Researcher: The target is a polymerase nucleotidyl transferase domain-containing protein from Thermoproteaceae, possibly a single domain of it: MYFRKTLLKMHSEIETWIKRLCEQGYTVVLFGSRARGEARIDSDWDVVVIGEEAPEPPPNDLAQVHYATPNEAEALVRDFNTIFIDAFYEGKLLCGNADLYSRLKKLAEATTRGLVKTKDGWMPASLPGK

The starting binder is a 117-residue nanobody: QLQLVESGGGLVQAGGSLRLSCTASGSALMMGWFRQGPGKEREFVAKIVWSFGTTYYVDSVKGRFTISRDNAKNTLYLQMNSLKSEDTAVYYCAAAMRRGGEVKLHWGKGTRVTVSS

How does it sit?

Modeller: Every structure and outcome here is computed, and no binding has been measured. Numbering runs sequentially along each chain, without an antibody scheme.

The binder's Leu29 and Met30, in its first binding loop (CDR1), and Phe52, in CDR2, gather around target Phe80. Framework residues Phe34, Phe44, Lys47 and Tyr56 meet the target between Asp120 and Leu127, while CDR3 reaches target Thr111, Leu115 and Pro124.

Researcher: Binder Phe52 lies against target Leu76, Asp79, Phe80 and Asn81. Is predicted binding lower or higher after Phe52Asp?

Modeller: Far lower. The mutant has no reliable placement. Aspartate probably leaves the ring's space unfilled and brings a negative charge near target Asp79.

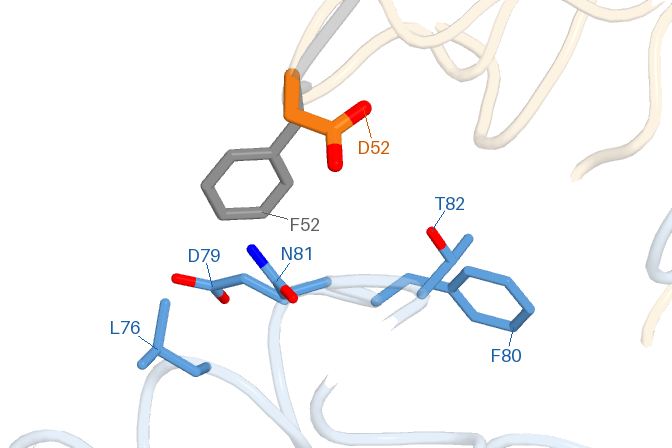
Phe52Asp laid onto the parent's pose near target Leu76 and Asp79 to Thr82, with the old side chain gray, the new orange and target residues blue. Each close-up shows one of several predicted models, with close polar atoms joined by dashes; some don't hold up in repeat predictions, and the text doesn't count them.

Researcher: Binder Met30 touches target Phe80, while binder Lys47 hydrogen-bonds to the target backbone at Asp120 and Trp122 and rests on Met123. Is a mutant with Met30Leu and Lys47Phe predicted to bind less or more avidly than the parent sequence?

Modeller: Much less avidly, and its position is uncertain. Phenylalanine cannot supply lysine's hydrogen bonds, which is a plausible cause, but the two mutations are not separated.

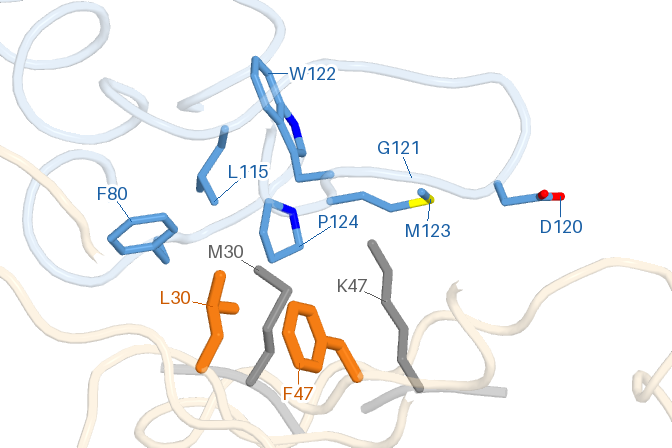
Lys47Phe and Met30Leu with target Phe80, Leu115 and Asp120 to Pro124.

Researcher: Binder Leu29 also contacts target Phe80. Which word fits the predicted binding of Leu29Asp, stronger or weaker?

Modeller: Weaker, by a large margin. No dependable complex emerges. Burying a carboxylate against a phenyl ring likely costs hydration and returns little.

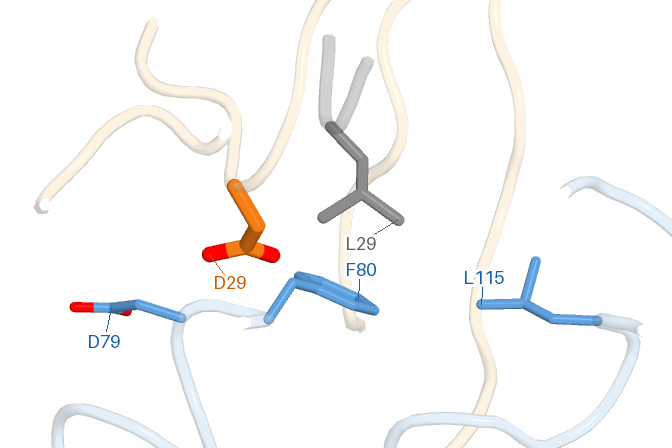
Leu29Asp with target Asp79, Phe80 and Leu115.

Researcher: At that same contact with target Phe80, which direction does modelled binding move with Leu29Ile?

Modeller: Downward. Isoleucine still touches Phe80, so the contacts alone don't explain it. It branches closer to the backbone than leucine and may fit less comfortably.

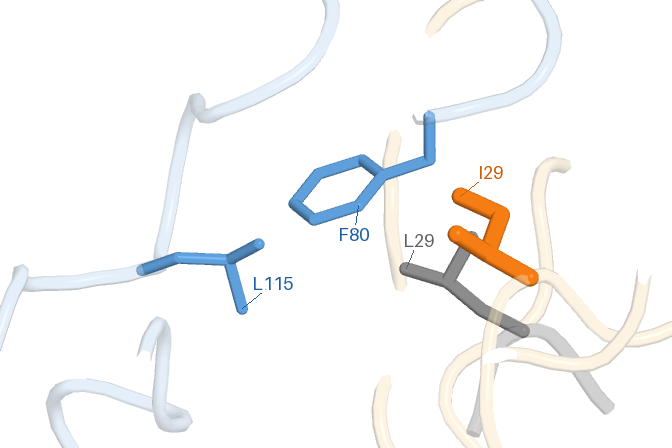
Leu29Ile with target Phe80 and Leu115.

Researcher: Binder Ser51, in CDR2, hydrogen-bonds to the backbone of target Asp79. Is computed binding lower or higher after Ser51Asn?

Modeller: Higher, so this becomes the parent sequence. Asn51 lies against Asp79, though without the hydrogen bond. Binder Leu29 now reaches Asp79 too, and binder Phe34 gains target Pro124. The larger polar side chain may help the interface settle more snugly.

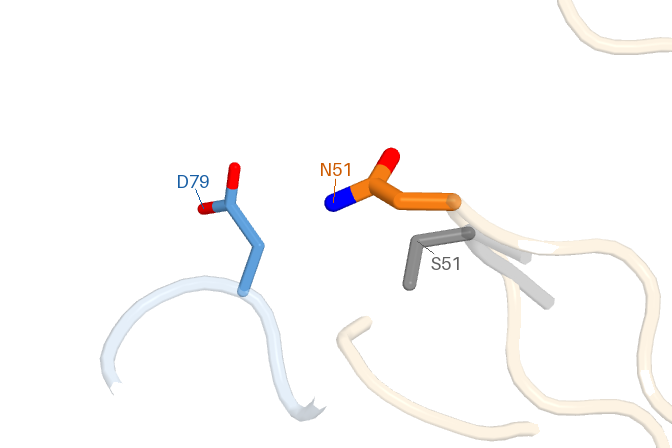
Ser51Asn beside target Asp79.

Researcher: Binder Phe52 covers the target's Leu76 to Asn81 patch, and binder Tyr56 lies on target Asp120 and Gly121. Should we expect Phe52Leu with Tyr56Gly to bind less or more avidly?

Modeller: Far less avidly, by prediction, with no trustworthy pose. Two aromatic rings go at once, probably stripping packing surface from both patches. Either loss could dominate.

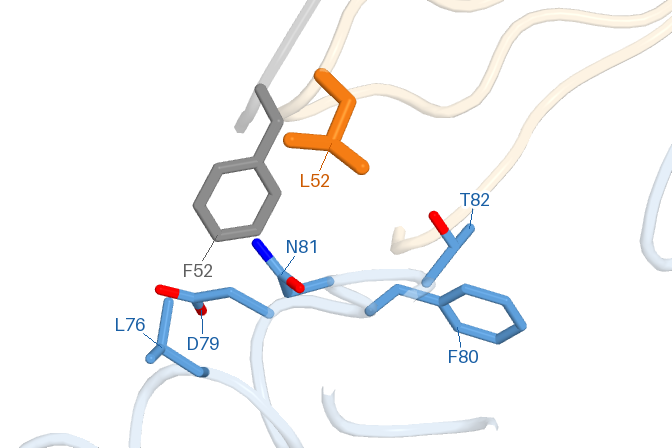
Phe52Leu with target Leu76 and Asp79 to Thr82.

Researcher: Binder Val49, in CDR2, touches target Phe80, and Gly101, in CDR3, grazes target Ala110. With Val49Tyr and Gly101Pro, is predicted binding stronger or weaker?

Modeller: Stronger, and both mutations join the parent sequence. Tyr49 keeps target Phe80, adds Thr82 and hydrogen-bonds to the Trp122 backbone, while Pro101 still only grazes Ala110. Binder Lys47 gains target Gly121, and binder Asn51 bonds to the Asp79 backbone. Tyrosine bridging two target segments seems the likelier cause, though this pair alone cannot establish that.

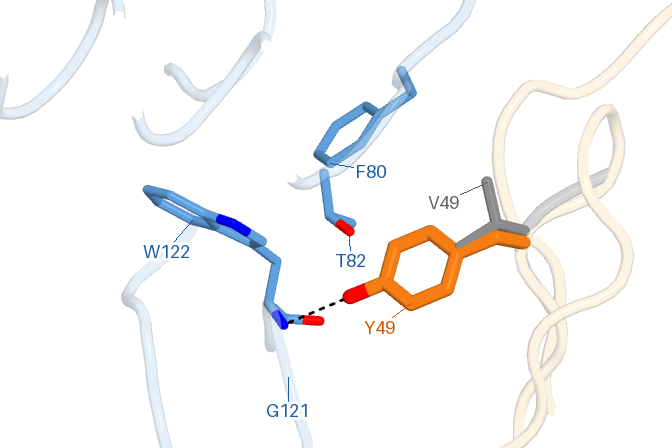
Val49Tyr with target Phe80, Thr82, Gly121 and Trp122.

Researcher: Binder Thr54, in CDR2, makes no consistent contact with the target. Which way does predicted binding move with Thr54Ile?

Modeller: It stays about flat, and Thr54 is retained. Isoleucine merely brushes target Thr82, presumably burying too little surface to matter.

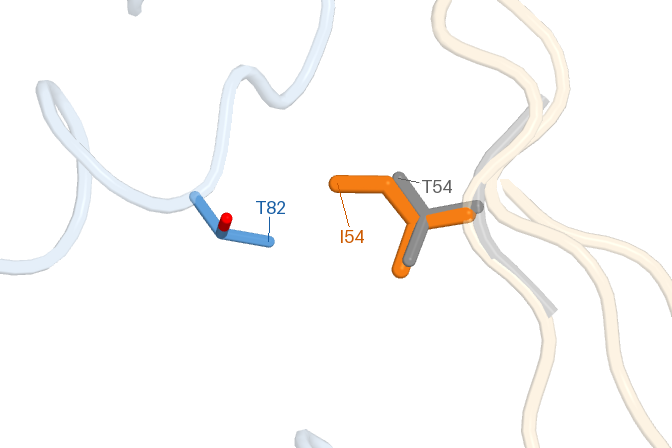
Thr54Ile beside target Thr82.

Researcher: Binder Lys47 bonds to the target backbone at Asp120 and Trp122 and touches Gly121 and Met123, while binder Phe52 holds the Phe80 patch. Is modelled binding lower or higher after Lys47Ile with Phe52Leu?

Modeller: Much lower, and the binder finds no convincing position. Isoleucine's side chain cannot donate hydrogen bonds, and leucine lacks a flat aromatic face. Both could contribute.

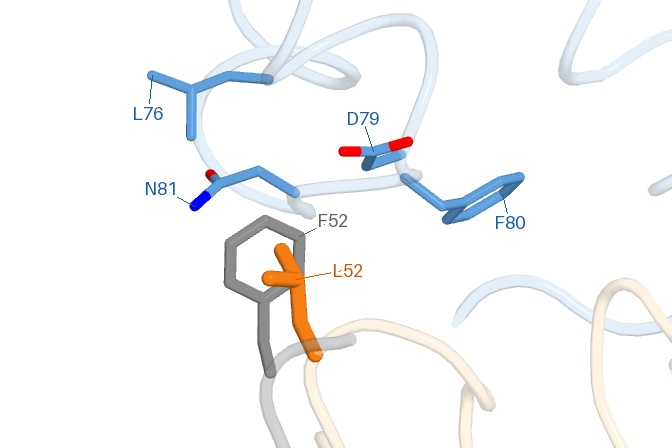
Phe52Leu with target Leu76, Asp79, Phe80 and Asn81.

Researcher: Binder Met30 rests against target Phe80. Is the Met30Ile mutant predicted to bind less or more avidly than the parent sequence?

Modeller: More avidly, and it is carried forward. Ile30 touches the same residue, so no new contact accounts for the gain. A less flexible hydrophobic side chain may cost less to hold against the ring. Leucine here came only with Lys47Phe, so it offers no fair comparison.

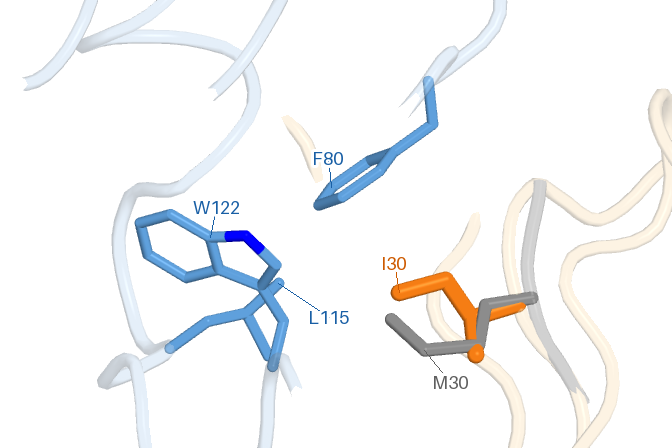
Met30Ile with target Phe80, Leu115 and Trp122.

Researcher: Binder Tyr49 contacts target Phe80 and Thr82 and bonds to the Trp122 backbone. Pick the word for predicted binding with Tyr49Val: stronger or weaker?

Modeller: Far weaker. Valine keeps only Phe80. With Pro101 still present, this isolates the tyrosine, whose reach and hydroxyl apparently tie the two target segments to the binder.

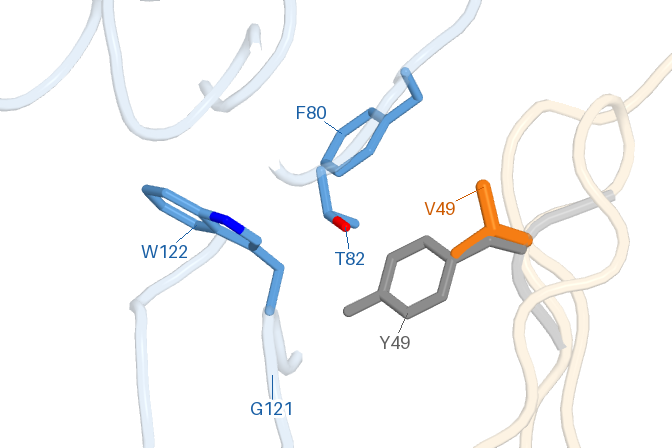
Tyr49Val with target Phe80, Thr82, Gly121 and Trp122.

Researcher: Binder Leu105, in CDR3, sits on target Pro124, and binder Phe52 on the Phe80 patch. Which direction does computed binding move with Phe52Asn and Leu105Pro?

Modeller: Steeply downward, leaving the binding geometry unresolved. Asparagine offers little nonpolar surface, and proline may distort CDR3, but their shares cannot be told apart.

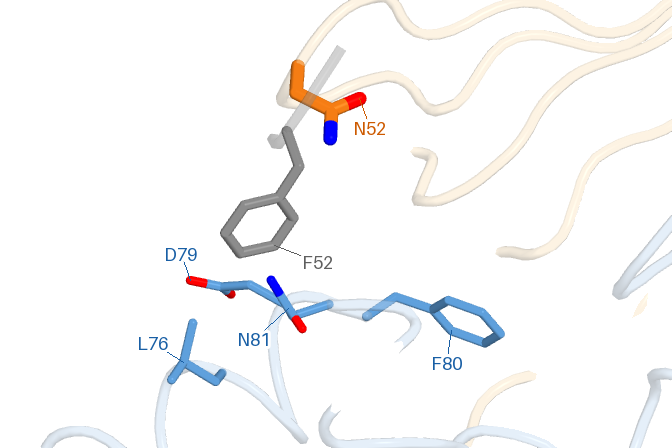
Phe52Asn with target Leu76, Asp79, Phe80 and Asn81.

Researcher: Binder Glu102, in CDR3, forms a salt bridge with target Arg113, and binder Tyr49 spans target Phe80, Thr82 and Trp122. Is predicted binding lower or higher after Tyr49Ile with Glu102Arg?

Modeller: Far lower, with a pose too uncertain to read contacts from. Isoleucine lacks tyrosine's reach and hydroxyl, and arginine would face another positive charge. Either could be responsible.

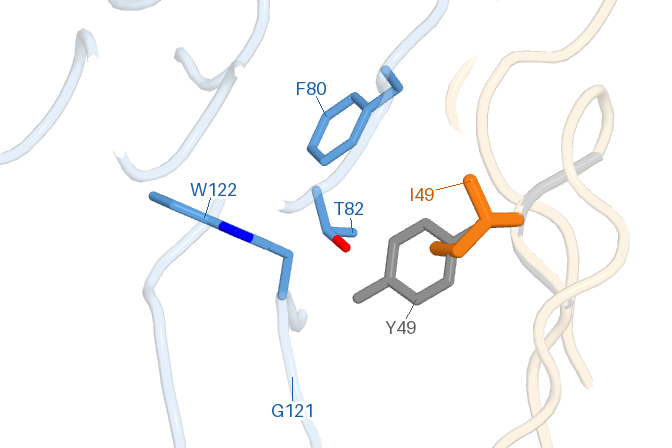
Tyr49Ile laid onto the parent's pose, with target Phe80, Thr82, Gly121 and Trp122.

Researcher: Binder Tyr49 and Phe52 both touch target Phe80 and its neighbours. Is a mutant with Tyr49His and Phe52Tyr expected to bind less or more avidly?

Modeller: Much less avidly, and no clear arrangement is predicted. Histidine may be too short to reach target Trp122, and an added hydroxyl at binder position 52 may crowd its site. Keeping both positions aromatic is apparently not enough.

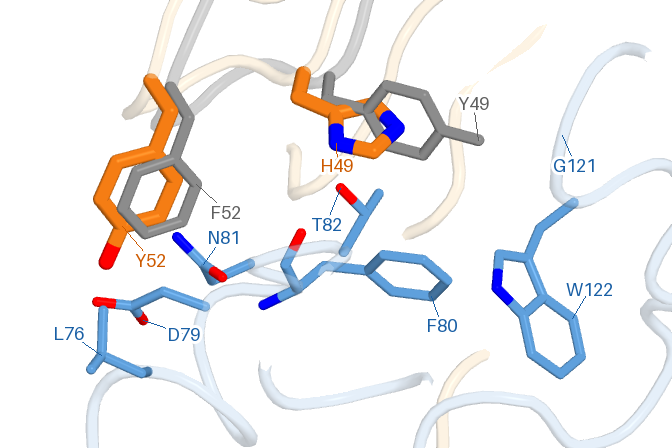
Phe52Tyr and Tyr49His with target Leu76, Asp79 to Thr82, Gly121 and Trp122.

Researcher: Binder Pro101 only skims target Ala110. Is modelled binding stronger or weaker with Pro101Gly?

Modeller: Neither; about equal, and the parent sequence keeps proline. Glycine makes the same glancing contact. This suggests Tyr49 supplied the gain when the two mutations arrived together.

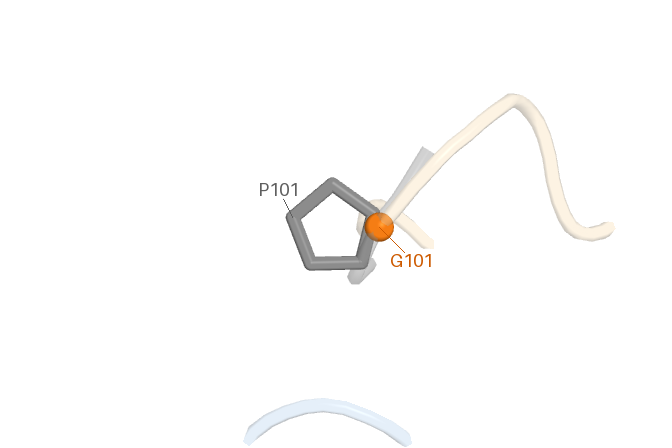
Pro101Gly, with no target residue near enough to be drawn.

Researcher: Binder Lys47 bonds to the backbone of target Asp120 and Trp122, and binder Glu102 pairs with target Arg113. Which way does predicted binding move with Lys47Thr and Glu102Trp?

Modeller: Sharply downward. Thr47 hardly reaches target Asp120 and Met123, and the hydrogen bonds are gone. Trp102 lies against target Ala110 and Arg113 without a salt bridge. The new packing seemingly cannot repay the lost polar interactions, though neither mutation is isolated.

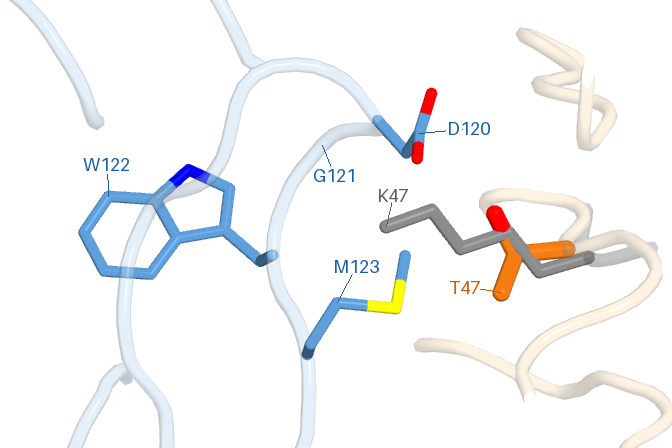
Lys47Thr with target Asp120, Gly121, Trp122 and Met123.

Researcher: Which design ranks highest overall?

Modeller: The one carrying Met30Ile, Val49Tyr, Ser51Asn and Gly101Pro: QLQLVESGGGLVQAGGSLRLSCTASGSALIMGWFRQGPGKEREFVAKIYWNFGTTYYVDSVKGRFTISRDNAKNTLYLQMNSLKSEDTAVYYCAAAMRRGPEVKLHWGKGTRVTVSS

It is predicted to bind far better than the start, and its interface is modelled with confidence.

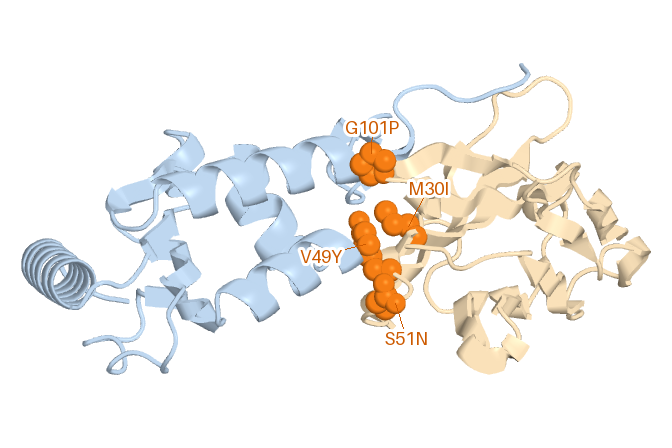
The final complex, with the target pale blue, the binder pale orange and side chains that differ from the start as orange spheres.

Researcher: What does this target want from a binder?

Modeller: The predictions favor a close hydrophobic fit around target Phe80, made by binder Leu29, Ile30 and Phe52. Shape seems to count, since isoleucine beats methionine at 30 but trails leucine at 29. They favor tyrosine at binder position 49, linking that patch to the target's Trp122 backbone, and asparagine over serine at 51, beside target Asp79.

The best design also keeps binder Lys47 for hydrogen bonds to the target backbone, Glu102 opposite target Arg113, and Tyr56 and Leu105 for packing. These four change only in double mutants, so their individual worth is less certain. The substitutions at binder positions 54 and 101 make little predicted difference.

The predictions argue against aspartate at binder positions 29 and 52 and against shortening Tyr49, and they suggest caution in giving up Phe52 or Lys47.